# Side-chain requirements for a minibinder against (R)-phenoxypropionate/alpha-ketoglutarate-dioxygenase

A site built largely from loops, with charged side chains scattered among aromatic and aliphatic ones, poses a chemical problem: a binder must cover the nonpolar surface while compensating the polar groups that it strips of water. The target here, (R)-phenoxypropionate/alpha-ketoglutarate-dioxygenase from Alphaproteobacteria, presents such a site to a 94-residue minibinder.

Target sequence: MTGFTLRKLHDSLGAEVLGLDLSKPLTNNTRQALVQAWLDHLILLFRGQELTAEAQREFCAQFGKLGGRLRKAEDRPEGHDADNIMLVTNIRKNGVPIGSLPDGEMFFHHDKCYSAEPDWGTILYAMEVTRFGGHTLFANMYDAWDTLPNDLKGKIDGRQILHIYKYLPTEPVDLTDGIEKFDHHWQPIVVTHPKSGRRALYVNELMSALIDGYSEEESREIIDRLNDHVKAANVIYDHKWRRGDLMMWDNWCTMHARTDFPRDQTRMLRRYTISGQKLEA

Starting binder sequence: DVREAMRQLKRALEAVRSPEPSFRYSSRFTTDHPGGKSSSFDVNVDLERNPDGSVSRRLTPSLDTEDPDEGSPGMMFGNLLYLYRRINHEARQQ

Predicted structure:
């Protein structure tokens, strides 16, 4: 007995989990069934949840070690607990921002792709939502790989790709001295998912810069072709947030993006992450 | 602001693809963060087709951030940096 039912969100990925109150402890059988559903569907949606920060944290902790702090203790909003919490919000208190990522569009990316052990999962809970925009898009990178034309697969299979955070390159990318100033990491461009064993394309718009064995110009062309393929392959679920939505997504096999939203509409989400591991081809 | 910079860089990307690219935009914007920290970003794009058919380009972005542990400024500016890389690549193919 799993204690829940599933409803598919999209032909390629995603399931809504029905019948669970996440403020209450899960049985071990339910937790195990959720892990399997998460692996099978890549993202899980729970509607209508009423969660404190602590209840969300306790739910998240059942799936692994929580990710480290994104903000130093002195920079954290007053009243927020947990070393692992992040508020994604445009709200200001006394004229001062209380969270991160307050405005605008975010192109497709994988969280922490520039680190040695990219987080496995992200769990985001919607406390305040906009009437328009502010959607989160999720792309199934297993299906993106599976549907990639064979000639393009041949150009990338077995290669590594460099992801760079906050890189403001002069031309060309300086792999000697210039890169050391930035968080950066080489990842397999096709990853074997550590838990499912399936192969996922691991490329994104924001941070992917260079493929080993190719020039910078060749890399840009290939990366752009890969991202164009993802957008054309019918592998993207577009999520319109409702208050009380909790979404958990697999960061190793999905990419995500955010659409813009009106400046005068309040948006507030609470985020925890599940620590990851080294990714292998 | 970052939304206007995004619009202008998207226009620059369209301009670089045209047979007669000509585009100029320059702006500086600053945003604040929790804890009294801030970030600033310079957006400078200048594109012009030379008589020999090549495209002259000057792309001089800069990012100055005081938030080293949070990816928020880098993530916000990541779109702009991506667009710069796209514009630069397209201009070189001219």
């Amino acid at each position: 007995m799993t204690g829940f039912t599933l409803r598919k969100l999209h032909d390629s990925l995603g399931a809504e989990v029905l019948g669970l109150d996440l403020s209450k402890p899960l049985t071990n059988n339910t937790r195990q069934a959720l892990v399997q559903a998460w692996l099978d569907h890549l993202i899980l949606l729970f509607r209508g949840q009423e969660l404190t920060a602590e209840a969300q944290r306790e739910f998240c902790a059942q799936f692994g070690k929580l990710g480290g702090r994104l903000r130093k203790a002195e920079d954290r909003p007053e009243g927020h607990d947990a070393d692992n919490i992040m508020l994604v919000t445009n709200i200001r208190k006394n004229g001062v921002p209380i969270g991160s990522l307050p405005d605008g569009e975010m192109f497709f990316h994988h969280d922490k792709c520039y680190s040695a052990e990219p987080d496995w999962g992200t769990i985001l809970y919607a406390m305040e939502v906009t009437r328009f925009g502010g959607h989160t898009l999720f792309a199934n990178m297993y299906d993106a790989w599976d549907t990639l034309p064979n000639d393009l697969k041949g150009k990338i299979d077995g290669r590594q790709i460099l992801h760079i955070y906050k890189y403001l390159p002069t031309e060309p990318v300086d792999l000697t001295d210039g890169i050391e100033k930035f968080d950066h990491h080489w990842q397999p461009i096709v990853v074997t998912h550590p838990k499912s064993g399936r192969r996922a394309l691991y490329v994104n718009e924001l941070m992917s810069a260079l493929i080993d064995g190719y020039s910078e110009e060749e890399s840009r062309e290939i990366i752009d072709r890969l991202n164009d393929h993802v957008k054309a392959a019918n592998v993207i679920y577009d999520h319109k947030w409702r208050r009380g939505d909790l979404m958990m997504w697999d960061n190793w096999c999905t990419m995500h993006a955010r659409t813009d939203f009106p400046r005068d509409q309040t948006r507030m989400l609470r985020r925890y992450t599940i620590s990851g591991q080294k990714l292998e081809a | 602001d970052v939304r206007e910079a995004m619009r202008q860089l998207k226009r620059a990307l369209e301009a670089v693809r045209s047979p007669e690219p000509s585009f100029r935009y320059s702006s500086r914007f600053t945003t604040d963060h929790p804890g009294g920290k801030s970030s600033s970003f310079d957006v400078n794009v200048d594109l012009e087709r030379n008589p020999d058919g090549s495209v002259s380009r000057r792309l001089t972005p800069s990012l100055d951030t005081e938030d080293p542990d949070e990816g928020s400024p880098g993530m916000m500016f990541g779109n702009l940096l991506y667009l710069y890389r796209r514009i630069n690549h397209e201009a070189r193919q001219q």

All structures and effects on binding described here are computed predictions, not laboratory measurements. Each design is made from, and compared with, the working design, meaning the best one up to that point. Edits always refer to the binder.

## 1. Asp32Glu and Gly74Leu

Binder Asp32, in strand 1, forms a salt bridge with target Arg92 and rests against Pro97, while binder Gly74, in helix 2, grazes target Tyr165 and Lys166. Relative to the working design, this variant probably binds far worse, and it is set aside. No reliable complex emerges, and the two edits' effects cannot be separated.

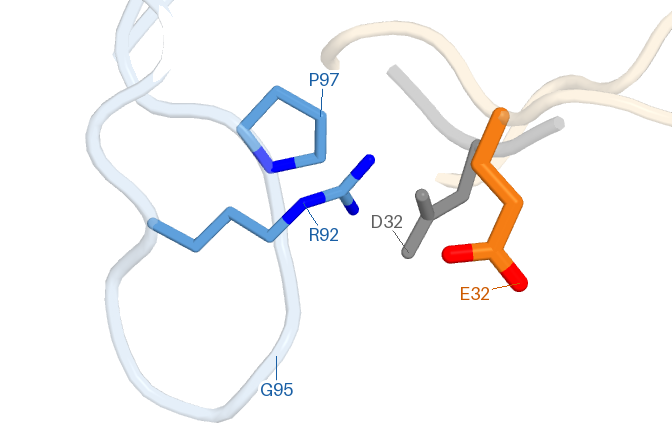
Asp32Glu beside target Arg92, Gly95 and Pro97, with the old side chain in gray, the new one in orange and target residues in blue. Only one of the repeated predictions is pictured each time, with dashes for its possible hydrogen bonds; the text goes by what most predictions agree on, which may be fewer bonds.

## 2. Pro34Met and Asn88Tyr

Binder Pro34, in strand 1, lies against target Arg71, Pro97 and Gly99, whereas binder Asn88, in helix 2, has no consistent partner. Modelling suggests much poorer binding, and neither edit is kept. The binder's placement becomes uncertain; losing the rigid proline ring may contribute, but so may adding the tyrosine.

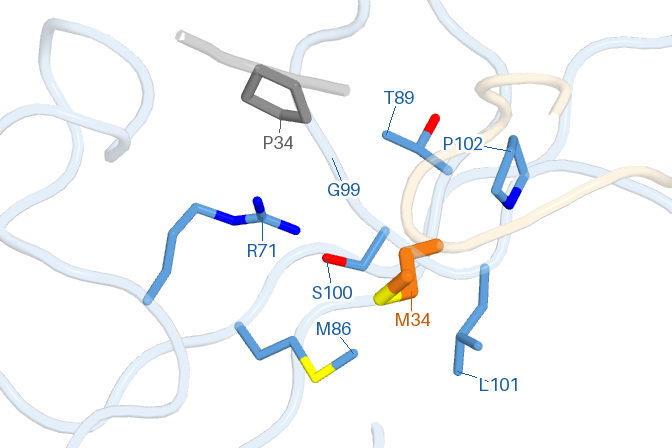
Pro34Met overlaid on the working design's pose, near target Arg71, Met86 and Gly99.

## 3. Gly78Leu

Binder Gly78, in helix 2, only brushes target Leu206. When leucine is introduced, predicted binding improves, and the edit is carried forward. The new side chain contacts target Tyr165, Lys166, Leu206 and Met207, and binder Pro61 gains contact with target Thr170. Leucine probably fills a largely nonpolar gap, and it also favors a helix more than glycine does.

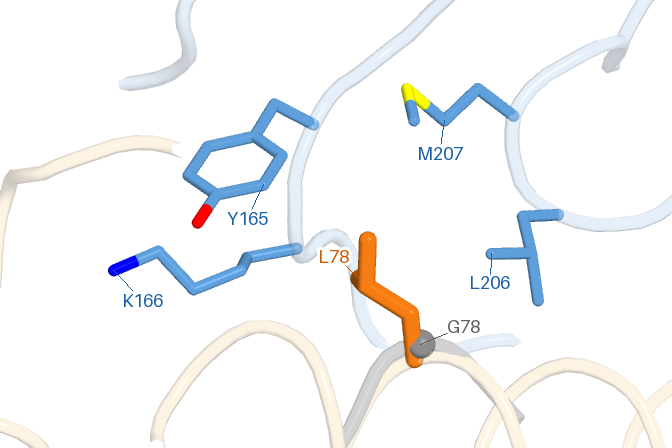
Gly78Leu among target Tyr165, Lys166, Leu206 and Met207.

## 4. Tyr82Asn

Binder Tyr82, in helix 2, sits against target Phe107 and Glu205. Modelled binding deteriorates sharply after the edit, so tyrosine stays. No dependable binding geometry remains, plausibly because a short, polar amide cannot cover the surface that the ring buries.

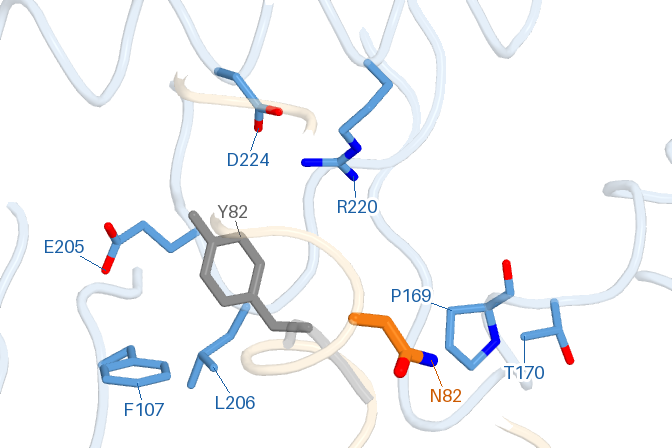
Tyr82Asn overlaid on the working design's pose, near target Phe107, Glu205 and Leu206.

## 5. Met76Gln and His89Arg

In binder helix 2, Met76 touches target Gly104 and Met106, and His89 touches target Arg220 and Glu221. On this prediction, the pair would make binding weaker, and it is dropped. The arginine forms salt bridges with target Asp224 and Asp228, but the glutamine only skims target Pro102 and Asp103. Lost methionine packing may outweigh the new ion pairs, although neither edit is tested alone and other contacts also shift.

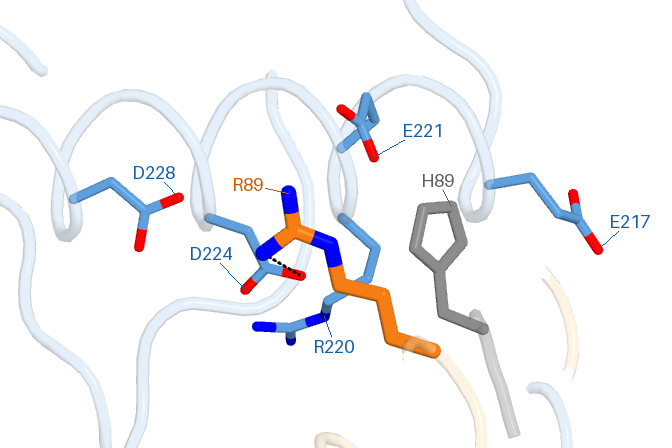
His89Arg with target Arg220, Glu221, Asp224 and Asp228.

## 6. Lys10Glu

Binder Lys10, in helix 1, forms a salt bridge with target Glu105. The predicted interface is much worse than that of the working design, which keeps its lysine. The variant cannot be placed with confidence, probably because reversing the charge turns attraction into repulsion.

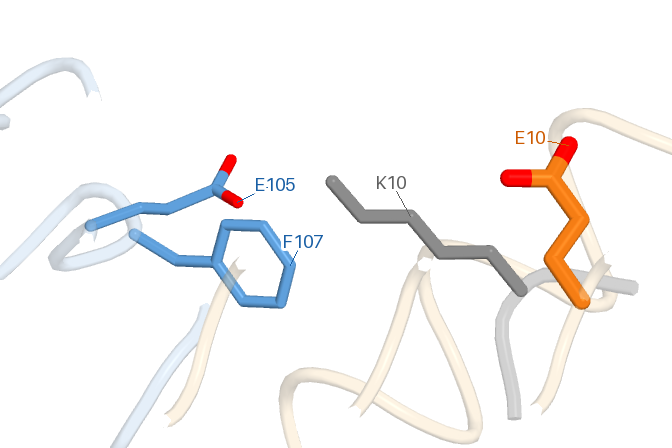
Lys10Glu overlaid on the working design's pose, near target Glu105 and Phe107.

## 7. Lys37Asn and Gly71Trp

Binder Lys37, in strand 2, pairs with target Asp75, and binder Gly71, at the start of helix 2, shares a backbone hydrogen bond with target Leu101. Relative to the working design, this variant is expected to bind far worse and is discarded. Its position on the target is unresolved. The bulky indole may not fit, the lost salt bridge may matter, or both.

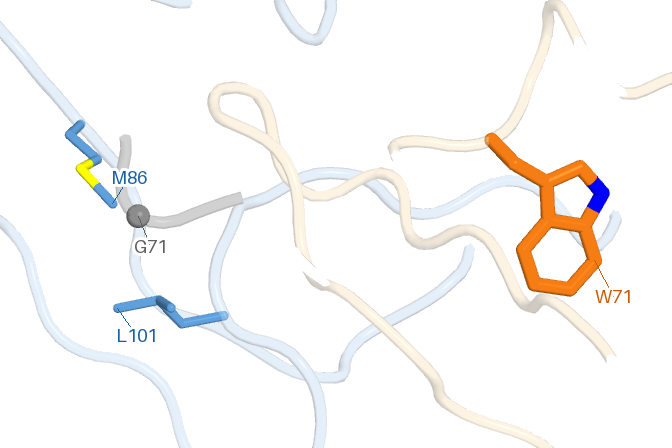
Gly71Trp overlaid on the working design's pose, near target Met86 and Leu101.

## 8. Gly71Glu

Binder Gly71, with its backbone bond to target Leu101, is now replaced alone. The calculation suggests better binding, and the edit joins the working design. The glutamate forms a salt bridge with target Arg271 and a backbone hydrogen bond to target Tyr165, while binder Ser72 gains a bond to the backbone of target Leu101. The new ion pair appears to outweigh the nearby negative charge of target Asp111 and a few lost contacts elsewhere.

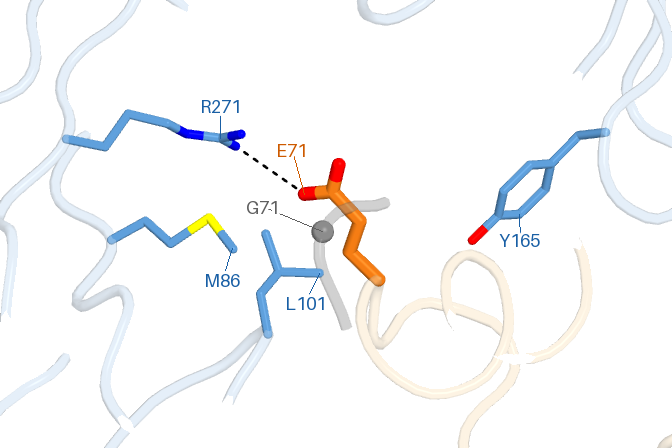
Gly71Glu with target Met86, Leu101, Tyr165 and Arg271.

## 9. Asp67Asn

Binder Asp67, in the loop before helix 2, forms a salt bridge with target Arg71. When asparagine is introduced, predicted binding declines steeply, and the edit is rejected. No well-defined complex results. Because the two side chains are nearly the same size, loss of charge is the likely cause.

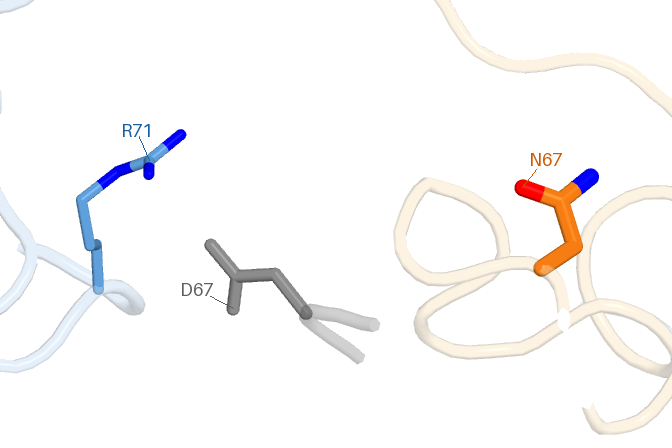
Asp67Asn overlaid on the working design's pose, near target Arg71.

## 10. Phe77His

Binder Phe77, in helix 2, leans on target Lys166 and Leu168. Computed binding deteriorates after the edit, so phenylalanine remains. Histidine holds no persistent contact, and binder Glu70 and Ser72 lose polar links to the target. A smaller, more polar ring is presumably a poorer partner for these aliphatic surfaces.

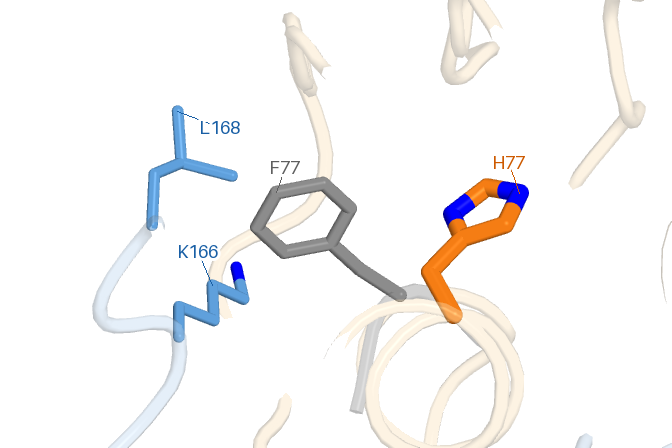
Phe77His with target Lys166 and Leu168.

## 11. Tyr82His

Binder Tyr82 contacts target Phe107 and Glu205 and, in the current working design, also hydrogen-bonds to that glutamate. On this prediction, histidine would make binding much weaker, and it is not adopted. The modelled arrangement is unreliable. Together with design 4, this suggests that hydrogen-bonding ability is insufficient here without tyrosine's reach and surface area.

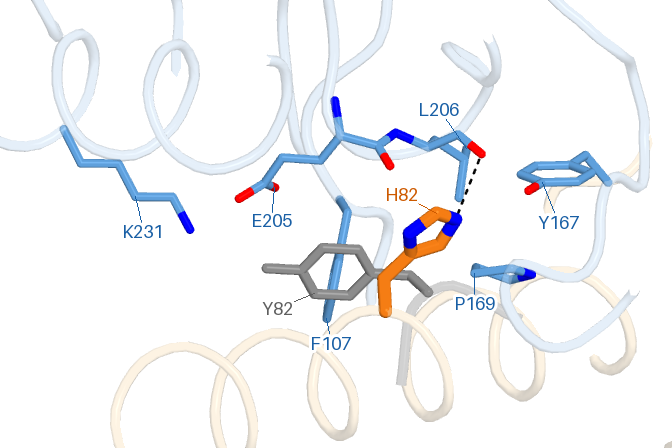
Tyr82His with target Phe107, Glu205, Leu206 and Lys231.

## 12. Gln93Asn

Binder Gln93, at the end of helix 2, makes no lasting contact with the target. The computed interface is far worse than that of the working design, which is retained. No trustworthy complex is obtained, and the contacts do not explain so large an effect.

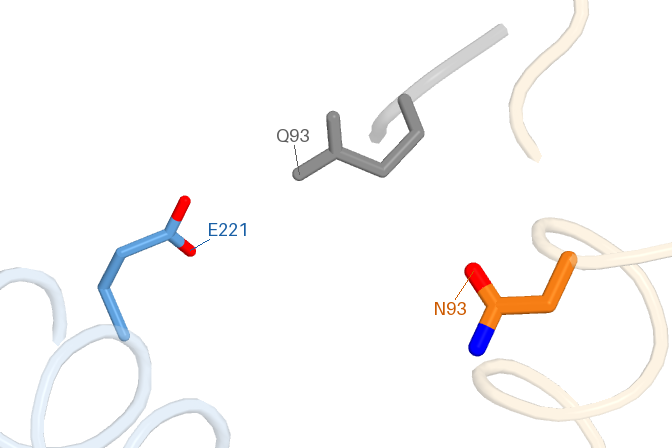
Gln93Asn overlaid on the working design's pose, with target Glu221.

## 13. Pro34Asp

Binder Pro34 now nestles against target Pro77, Pro97 and Gly99, and its backbone hydrogen-bonds to target Arg71. Relative to the working design, the variant is predicted to bind far worse, so proline stays. The binder finds no convincing position. Aspartate probably sacrifices the ring's packing and rigidity while adding a charge that is costly to bury.

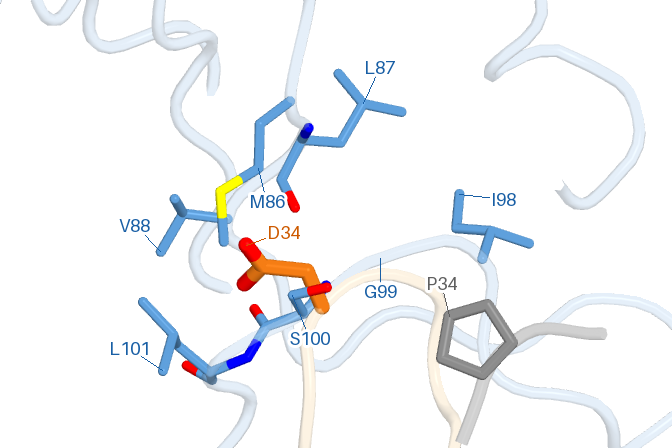
Pro34Asp overlaid on the working design's pose, near target Met86, Ile98, Gly99 and Ser100.

## 14. Ser72Tyr and Asn79Phe

Both residues belong to binder helix 2 and hydrogen-bond to the target backbone: Ser72 at target Leu101, and Asn79 at target Glu105 and Phe107. Modelling suggests much poorer binding, and both edits are abandoned. The bound geometry is left undefined. Large rings probably cannot reproduce these close polar contacts, though either edit could be responsible.

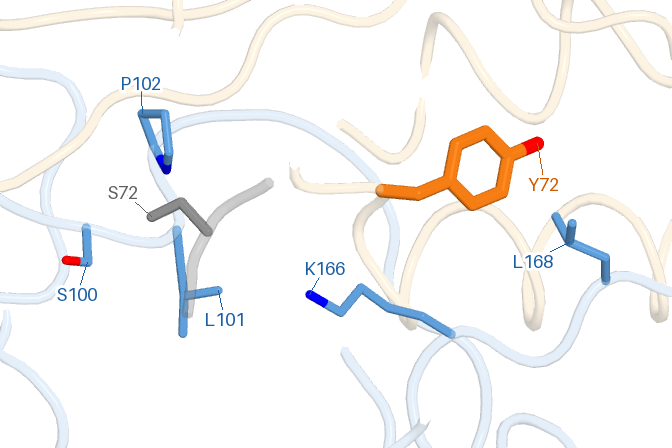
Ser72Tyr overlaid on the working design's pose, near target Ser100, Leu101 and Pro102.

## 15. Pro34Gly and Ser72Asp

Binder Pro34 contacts target Arg71, Pro77, Pro97 and Gly99, and binder Ser72 bonds to target Leu101. When both edits are introduced, predicted binding declines, and the working design stands. The aspartate pairs with target Arg71 and hydrogen-bonds to target Ser100, but the glycine scarcely reaches target Val96. Binder Asp32 also loses target Arg92 and Pro97, so a loosened strand 1 may be the cost, although neither edit is isolated.

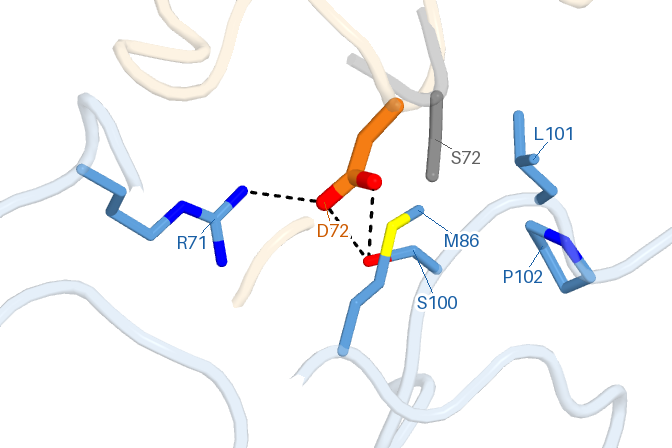
Ser72Asp with target Arg71, Ser100 and Leu101.

## 16. Asp32Ser

Binder Asp32 still pairs with target Arg92 and touches target Pro97. Modelled binding deteriorates greatly after the edit, so aspartate is kept. No credible placement is found, probably because a short, neutral serine cannot replace the salt bridge.

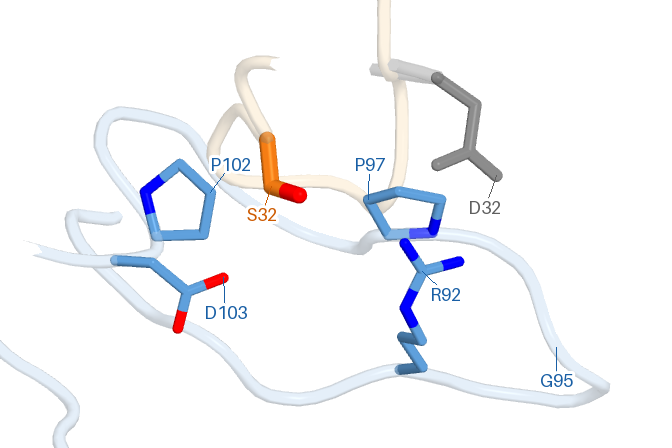
Asp32Ser overlaid on the working design's pose, near target Arg92, Gly95 and Pro97.

## 17. Pro61Leu and Gly74Tyr

Binder Pro61, in strand 3, lightly touches target Leu168 and Thr170, as binder Gly74 does target Tyr165 and Lys166. On this prediction, the pair would make binding stronger, and both edits are kept. The leucine forms a backbone-to-backbone hydrogen bond with target Val173, and the tyrosine lies against target Tyr165 and Lys166. Binder Leu59 and Ser62 gain contacts with target Leu175 and Pro172, respectively.

Replacing proline frees a backbone NH and may let the strand pair with the target loop, while tyrosine adds buried surface. Neither edit can be credited alone, but the tolerated tyrosine argues against bulk at binder position 74 as the sole explanation for design 1.

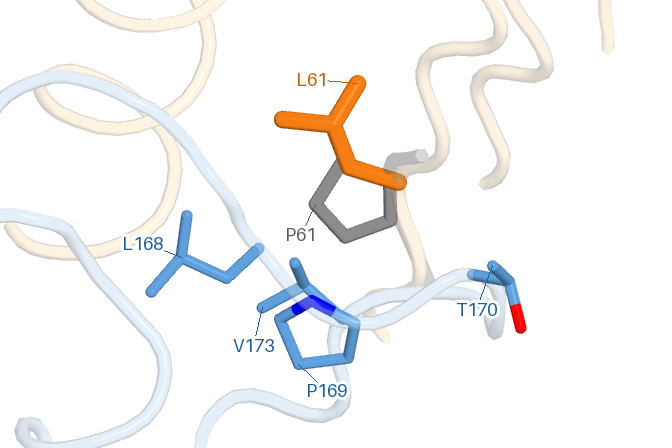
Pro61Leu with target Leu168, Pro169, Thr170 and Val173.

## Final design and preferences of the site

Design 17 is the best overall. It carries Pro61Leu, Gly71Glu, Gly74Tyr and Gly78Leu, and is predicted to bind far better than the starting design, with a confidently modelled interface.

Final binder sequence: DVREAMRQLKRALEAVRSPEPSFRYSSRFTTDHPGGKSSSFDVNVDLERNPDGSVSRRLTLSLDTEDPDEESPYMMFLNLLYLYRRINHEARQQ

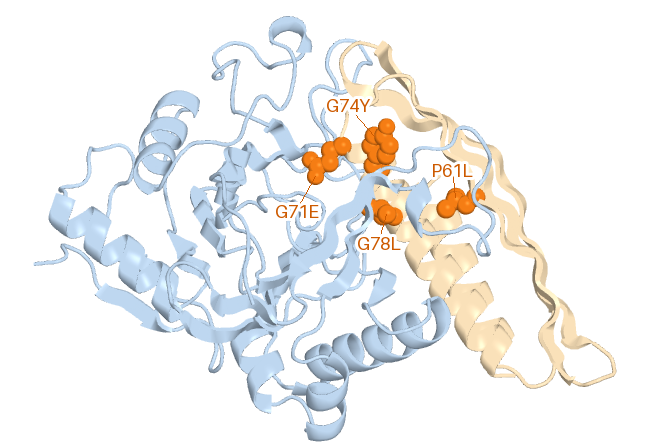
The final complex, with the target in pale blue, the binder in pale orange and side chains that differ from the start as orange spheres.

The predictions favor a binder whose helix 2 presents a well-filled nonpolar face. Leucine at position 78 covers target Tyr165, Leu206 and Met207, tyrosine at 82 meets target Phe107 and Glu205, and phenylalanine is preferred to histidine at 77. Tyrosine at 74 is favored in combination with leucine at 61, whose backbone engages target Val173.

Around this face, the predictions favor complementary charges: binder Glu71 for target Arg271, binder Lys10 for target Glu105, and binder Asp32 for target Arg92. Aspartate is also preferred at binder position 67, although binder Glu70 is the partner of target Arg71 in the final complex. Binder Pro34 is best retained, as are Ser72 and Asn79, though the evidence for those two comes only from paired edits.

The changes to avoid, on these predictions, are neutralizing or reversing the paired charges, replacing the rings at binder positions 77 and 82 with smaller polar groups, and placing aromatic residues at both 72 and 79. A new salt bridge does not ensure better predicted binding when packing is lost elsewhere.